# Reshaping a minibinder against a plasmid stabilization protein

The starting design was a 77-residue minibinder that laid its first and third helices against a largely helical face of its target, a plasmid stabilization protein from unclassified Bacteroidota. All structures and binding outcomes here were predicted by computer, and none was measured.

Target sequence: MEIVWSERASQNLHHIYEYIAHDSVYYAERFVSKMVVSIEKQLISFPHTGRFVPELTHTPYHFLKEVIFGNYRILYNPDNLPHKITIIAVVHAKQKIQKLPIEDWVIE

Starting binder sequence: QPRRVRMSPSERRAYRAFRSYRFGGPSAELREVLAARAAGEEIEDDGEEDDEIDEDFYPLFKIAMQFLLSQYLAELQ

Predicted starting complex, target first:
């Protein structure tokens, strides 16, 4: 089982790093490293442990799941490809999912 | 405590540039490193003190640099 970070999810991580690094590069590195390690360990062991994204229930993207790290929601597809779990996006918990261009992220 | 990893001179230059963040995109220093890599060249560090990197972050840094290079190349189009 392999974890794949989409281009959008990688952009999200880079943005989070930049935001924190403005105040502390050391803390940014530790936070992003802990996030990635935690997500990958959790999802490799338990691919379906996340909940379905409630905002997407009545959309074509109802199959997406999420896990939480700190104040971030990690949107992923547990069944995108054989033996692969795809991280679709990493978004702050205060962001309104229904206002995001999810269709552009999932086509990957 | 996570172990720290030593980097090559060109990796240290890239890492120093990577850490010079600006909102809205890469800094001038980072763009210089990316431009060199786009041309198939490497810029090496000037031999100052060791810049070690967190063992857990090192693979993420390498992936981030590849991503930034891709974005830089797309901008040239």
């Amino acid at each position: 089982m392999e974890i794949v970070w989409s281009e959008r999810a990688s952009q999200n991580l880079h943005h989070i790093y930049e935001y924190i690094a403005h105040d502390s590069v050391y803390y940014a590195e530790r936070f992003v490293s802990k996030m990635v390690v935690s997500i990958e360990k959790q999802l490799i062991s338990f691919p379906h442990t996340g909940r379905f994204v409630p905002e997407l229930t009545h959309t074509p993207y109802h199959f997406l799941k999420e896990v939480i790290f700190g104040n971030y929601r990690i949107l992923y597809n547990p069944d995108n490809l054989p033996h692969k779990i795809t991280i679709i996006a990493v978004v702050h918990a205060k962001q309104k999912i229904q206002k995001l261009p999810i269709e552009d992220w999932v086509i990957e | 405590q996570p172990r720290r990893v030593r980097m090559s001179p060109s990796e240290r230059r890239a890492y120093r540039a990577f850490r010079s963040y600006r909102f809205g995109g890469p800094s001038a220093e980072l763009r210089e490193v990316l431009a060199a890599r786009a041309a198939g060249e490497e810029i090496e560090d000037d031999g100052e003190e060791d810049d070690e990197i967190d063992e857990d972050f090192y693979p993420l840094f390498k992936i981030a640099m590849q991503f930034l290079l891709s974005q830089y190349l797309a901008e040239l189009q």

From binder helix 1, Y15 hydrogen-bonded to target E29, F18 lay against target H14 and Y17, and R19 met target V25. The binder's loop residues Y21 and F23 reached target E18, Y19 and H22. Along helix 3, F57 touched target Y17 and E29, L60 covered target V32 and V36, and F67 and L68 met target Q11 and H14, respectively. Every swap below was made in the binder.

## 1. Positions 15 and 64

The first mutant changed Y to R at position 15, beside target E29, and A to M at position 64, where helix 3 grazed target H14. Computed binding went up, and this became the current lead.

R15 formed a salt bridge with target E29, M64 reached target Y17, and binder I63 settled against target W5, S10 and L13. Charge pairing and fuller packing may both have helped.

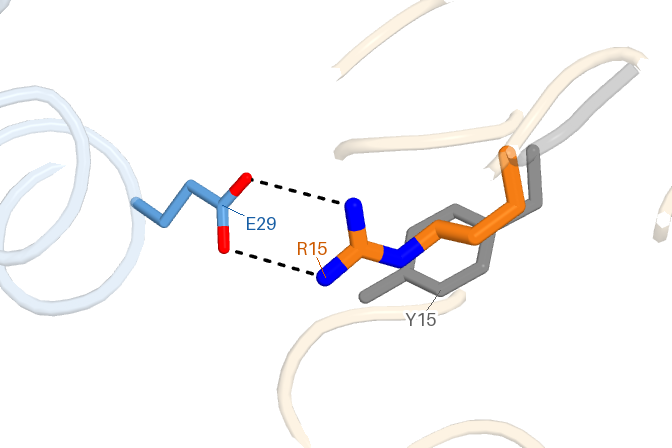
Y to R at position 15 near target E29, with the old binder laid onto the new pose, the old side chain gray, the new orange and target residues blue. Dashes in these pictures mark polar contacts in a single prediction; a bond that most other predictions lack is treated as absent in the text.

## 2. Positions 57 and 74

Helix 3 received F to V at position 57, which touched target E29, and A to R at position 74, which had no steady partner. The modelled interaction got stronger, and both swaps were kept.

V57 only brushed target E29 and S33, while R74 paired with target E7. Shedding a bulky ring beside polar residues could have mattered as much as the added charge.

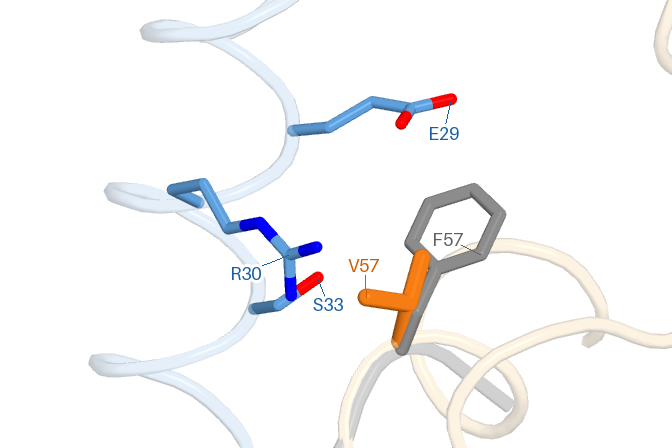
F to V at position 57, with target E29, R30 and S33.

## 3. Positions 18, 54 and 60

This mutant combined F to K at position 18, D to V at position 54 and L to V at position 60. F18 had rested on target H14 and Y17, and L60 on target V32 and S33, while D54, in a strand, had no lasting contact. Computed binding fell sharply.

No reliable bound arrangement emerged. Disturbing two hydrophobic contacts at once was a plausible cause.

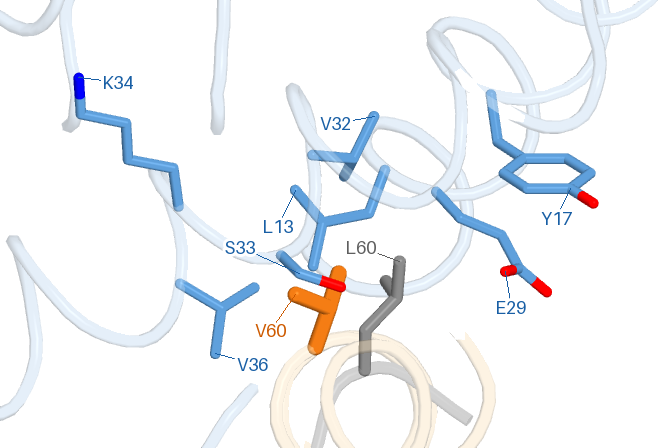
L to V at position 60, laid onto the earlier design's pose near target V32, S33 and V36.

## 4. Positions 18 and 60

The same two contacts were altered by F to S at position 18 and L to T at position 60. The modelled interaction became far weaker than the current lead's.

The binder could not be placed with confidence, perhaps because small polar side chains covered the target's rings and valine poorly.

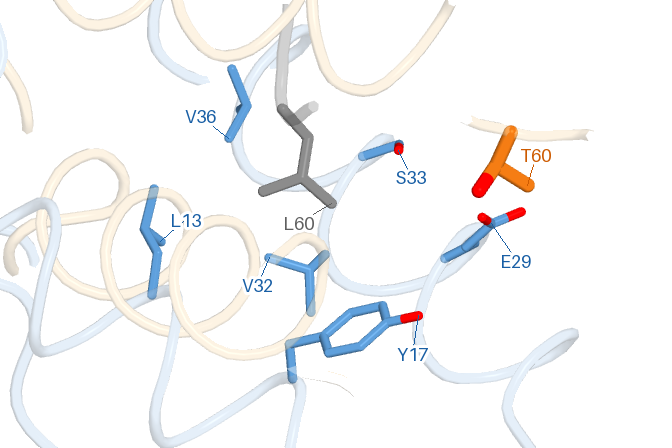
L to T at position 60, superimposed on the earlier design's pose beside target V32, S33 and V36.

## 5. Positions 18 and 63

F to N at position 18, facing target H14 and Y17, accompanied I to L at position 63, which touched target W5, S10, L13 and V36. A large drop in computed binding followed.

The placement was again uncertain, although binder L60 remained. Changes at these other packing sites apparently sufficed to unsettle it.

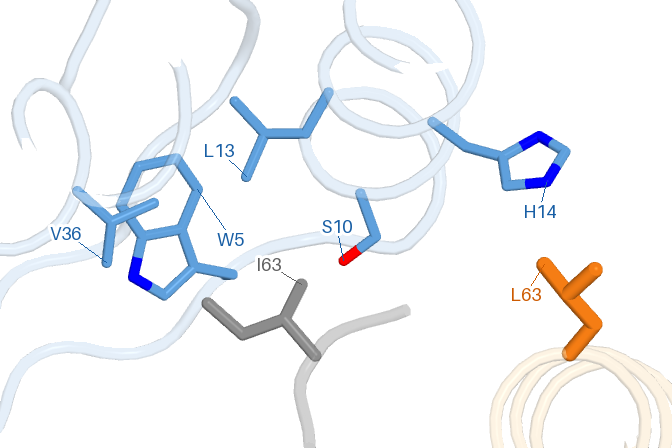
I to L at position 63, laid onto the earlier design's pose among target W5, S10, L13 and V36.

## 6. Positions 18 and 63 again

Here I to L at position 63 came with F to A at position 18, altering the same contacts. Computed binding went down.

A18 made no steady contact, L63 kept only target W5, and binder M64 shifted from target Y17 to L13. Alanine was probably too short, and leucine's different branching may have fitted less well.

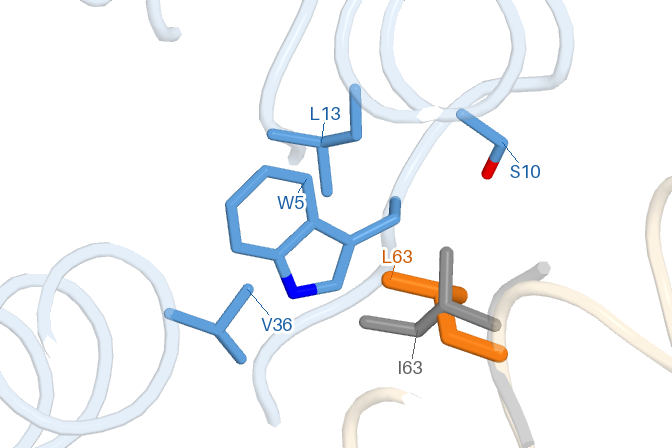
I to L at position 63, with target W5, S10, L13 and V36.

## 7. Positions 56 and 59

Early in helix 3 came D to Y at position 56 and P to R at position 59. D56 had skimmed target S33 and V37, and P59 target V36. The modelled interaction strengthened, making this the current lead.

Y56 lay on target V37 and hydrogen-bonded to target K41, while R59 formed a salt bridge with target E40. Binder M64 left target Y17 and took over target S10 and L13 from binder I63. The new polar pairings likely helped, and removing proline may have steadied the helix.

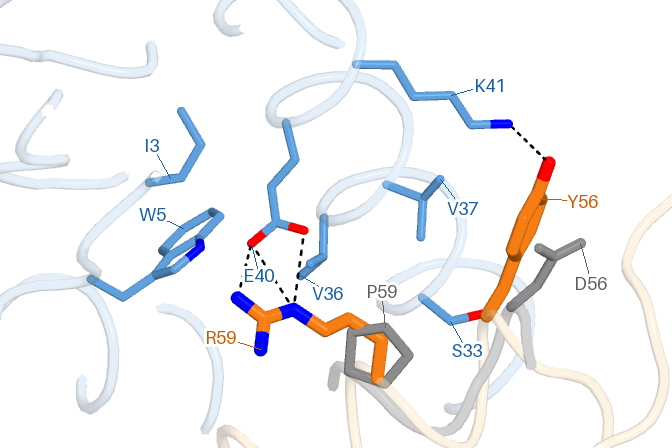
D to Y at position 56 and P to R at position 59, with target V37, E40 and K41.

## 8. Positions 19 and 68

The swaps were R to I at position 19, which touched target V25 and paired with target E29, and L to P at position 68, which leaned on target H14. Computed binding dropped steeply.

I19 only grazed target Y17 and E29, P68 had no stable partner, and binder F67 lost target Q11 and H14. Proline may have distorted helix 3, compounding the loss of a salt bridge, despite a new one between binder R22 and target E18.

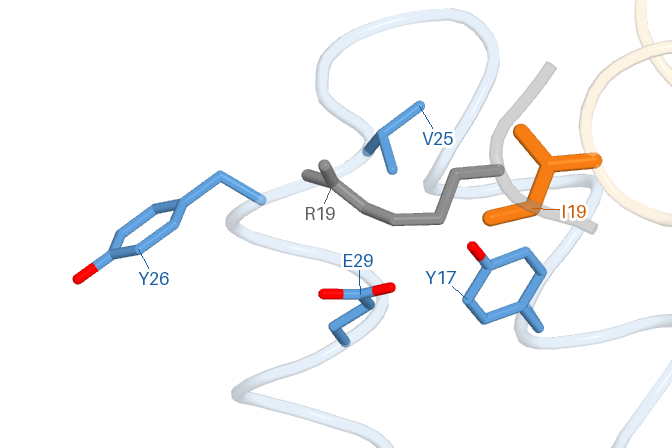
R to I at position 19, with target Y17, V25 and E29.

## 9. Positions 56 and 67

Y to L at position 56 was paired with F to Y at position 67. Y56 had engaged target V37 and K41, and F67 had spanned target E7, S10, Q11 and H14. The modelled interaction weakened.

L56 retained target V37 but could not hydrogen-bond to target K41. Y67 kept its neighbours and added a hydrogen bond to target Q11. That bond perhaps failed to repay the lost one, or the cost of removing water from the new hydroxyl.

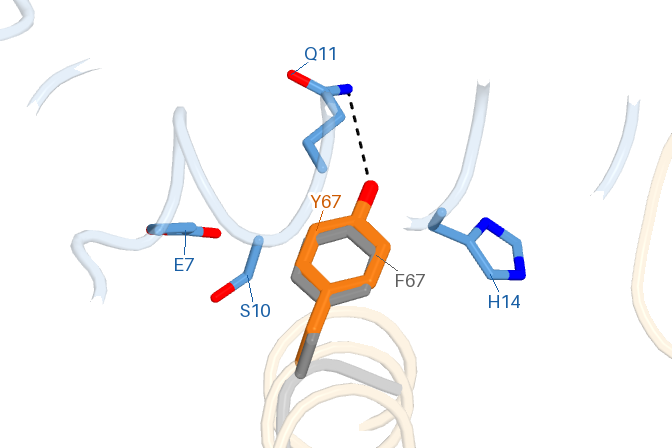
F to Y at position 67, with target E7, S10, Q11 and H14.

## 10. Positions 59 and 67

Next came R to K at position 59, the partner of target E40, and F to Q at position 67, whose ring stretched from target E7 to H14. Computed binding declined.

K59 preserved the salt bridge, but Q67 touched only target S10 and Q11, and binder M64 lost target S10 and L13. Thinner packing seemed the likelier explanation, though neither swap was tested alone.

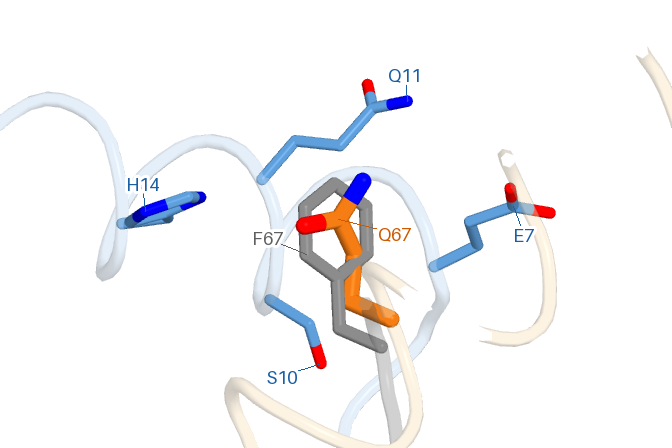
F to Q at position 67, with target E7, S10, Q11 and H14.

## 11. Positions 57, 59 and 63

This mutant carried V to A at position 57, R to K at position 59 and I to V at position 63. V57 had brushed target E29 and S33, R59 had paired with target E40, and I63 had met target W5 and V36. The modelled interaction got much weaker.

A57 touched target E29 and K59 kept the salt bridge, but V63 lost target V36. Shorter side chains may have loosened the fit, although the contacts hardly explained so large a fall.

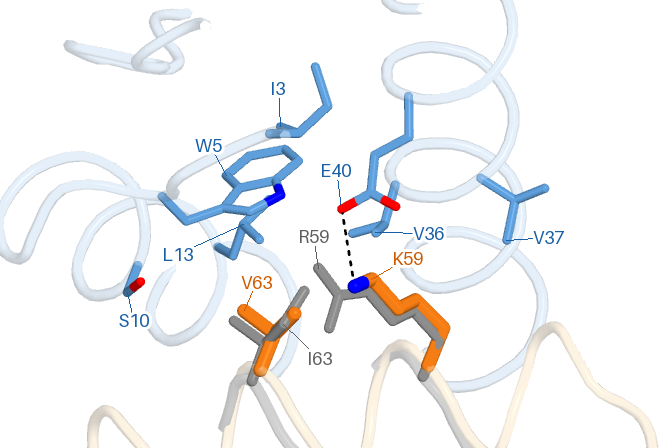
I to V at position 63 and R to K at position 59, with target W5, V36 and E40.

## 12. Positions 15, 56 and 59

R to F at position 15, Y to F at position 56 and R to S at position 59 replaced the partners of target E29, K41 and E40, respectively. Computed binding went down a long way.

F15 had no steady contact, F56 lay on target S33 and V37, and S59 scarcely reached the target. Losing the salt bridges and hydrogen bond together probably outweighed a new bond from binder S70 to target E7.

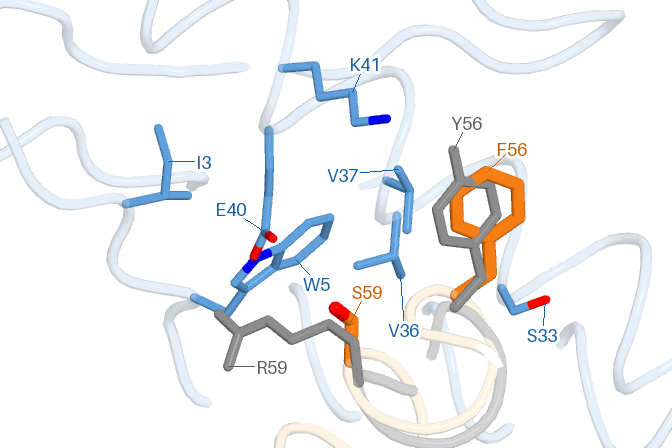
Y to F at position 56 and R to S at position 59, with target S33, V37, E40 and K41.

## 13. Positions 15 and 22

R to E at position 15, opposite target E29, was combined with R to K at position 22, a loop site without a regular partner. The result was a weaker modelled interaction.

E15 put a negative charge near target E29, binder R19 lost its packing against target V25 and E29, and K22 merely skimmed target E18. Repulsion between the glutamates was the likely cause.

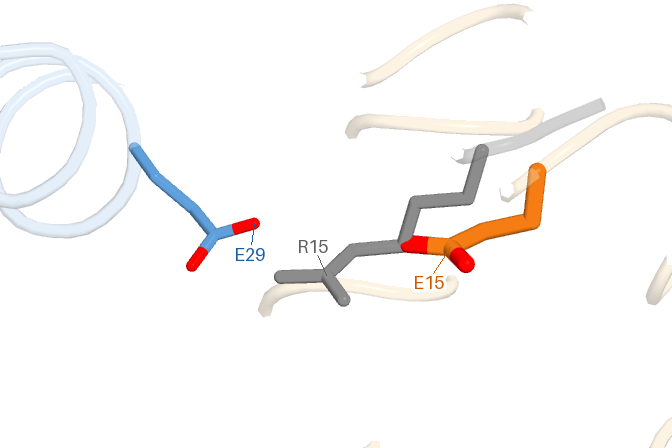
R to E at position 15, with target E29.

## 14. Positions 64 and 74

The swaps were M to L at position 64, which contacted target S10, L13 and H14, and R to A at position 74, which paired with target E7. Computed binding stayed about level, and the current lead was retained.

L64 sat against target L13, H14 and Y17, while A74 gave up the salt bridge. Unless opposing effects cancelled, leucine was a fair substitute and that bridge contributed little.

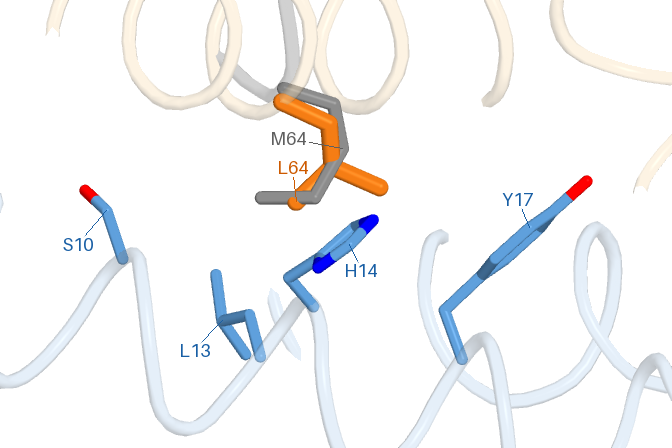
M to L at position 64, with target S10, L13, H14 and Y17.

## 15. Positions 54 and 57

D to E at position 54, which lacked a steady contact, joined V to H at position 57, which lightly touched target E29 and S33. The modelled interaction lost strength.

E54 remained unengaged. H57 met target E29 and R30 and hydrogen-bonded to target S33, but binder Y56 lost its bond to target K41. The larger ring may have displaced its neighbour.

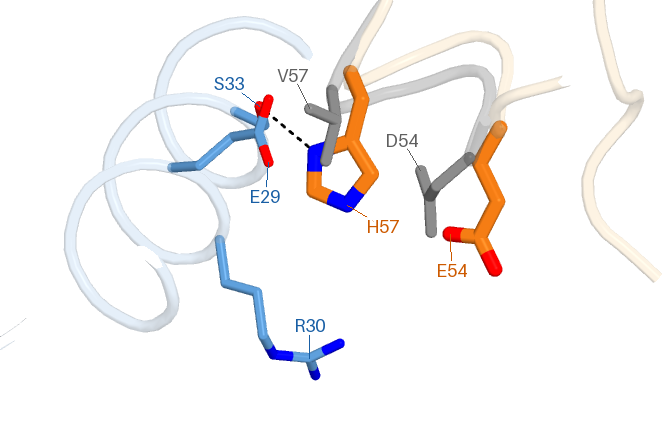
V to H at position 57 and D to E at position 54, with target E29, R30 and S33.

## 16. Positions 56 and 59

Y to I at position 56 and R to Q at position 59 changed the residues facing target V37, K41 and E40. Computed binding fell far below the current lead's.

I56 touched target S33 and V37, with a backbone hydrogen bond to the former, while Q59 found no steady partner. Giving up the links to target E40 and K41 probably accounted for the drop.

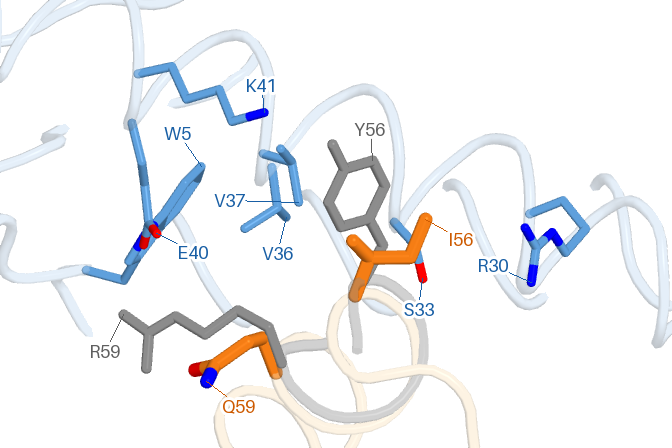
Y to I at position 56 and R to Q at position 59, with target S33, V37, E40 and K41.

## 17. Positions 21 and 60

This mutant had Y to H at position 21, against target E18, and L to K at position 60, over target V32 and S33. The modelled interaction weakened greatly.

No dependable complex was predicted. Burying a charge beside target V32 would plausibly have been costly.

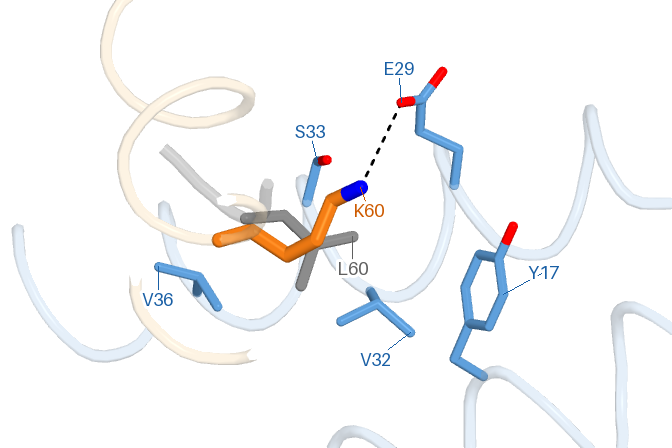
L to K at position 60, overlaid on the earlier design's pose near target V32, S33 and V36.

## 18. Positions 18, 21 and 37

The swaps were F to L at position 18, Y to N at position 21 and R to L at position 37. F18 had touched target Y17 and Y21 target E18, while R37, in helix 2, had no stable contact. Computed binding rose, and all three were kept.

L18 held target Y17, N21 only grazed target E18, and L37 stayed unengaged. Binder I63 regained target S10 and L13 as binder M64 moved back to target Y17. Leucine may have preserved hydrophobic cover while letting the helices resettle, but no single swap could be credited.

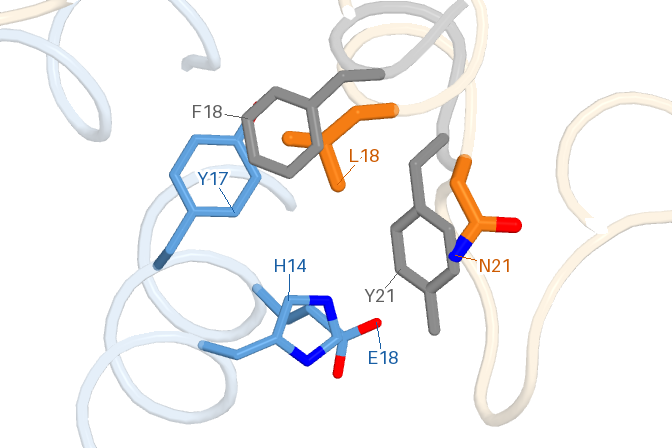
Y to N at position 21 and F to L at position 18, with target H14, Y17 and E18.

## The resulting design

Mutant 18 was the best overall, with computed binding far above the start. It combined the swaps of mutants 1, 2, 7 and 18.

Final binder sequence: QPRRVRMSPSERRARRALRSNRFGGPSAELREVLAALAAGEEIEDDGEEDDEIDEYVYRLFKIMMQFLLSQYLRELQ

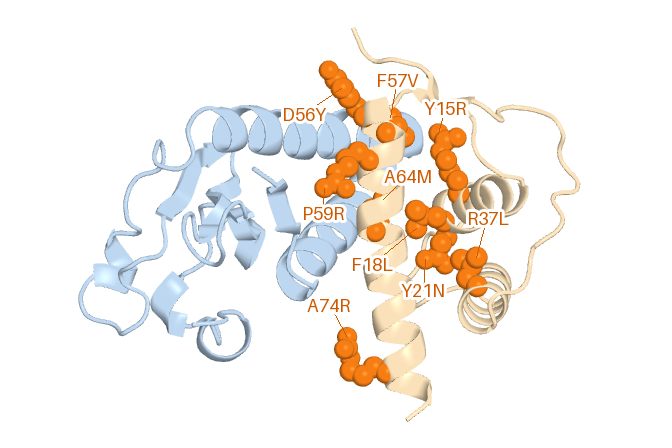
The whole final complex, with the target pale blue, the binder pale orange and side chains that differ from the start as orange spheres.

## What this target wants from a binder

The predictions favored a hydrophobic ridge on binder helix 3. It placed L60 over target V32 and S33, I63 among target W5, S10, L13 and V36, methionine or leucine at 64 against target H14 and Y17, F67 across target E7, S10, Q11 and H14, and L68 beside target H14. On helix 1, leucine or phenylalanine at 18 covered target Y17.

Around this core, they favored complementary polar groups: binder R15 and R19 for target E29, R59 for target E40, and the hydroxyl of Y56 for target K41. A compact valine suited binder position 57, while the salt bridge from position 74 appeared dispensable.

Although swaps were always judged in combination, the predictions argued against small or polar residues at binder positions 18 and 60, replacing I63 or F67, an acid facing target E29, proline at position 68, and abandoning target E40 and K41.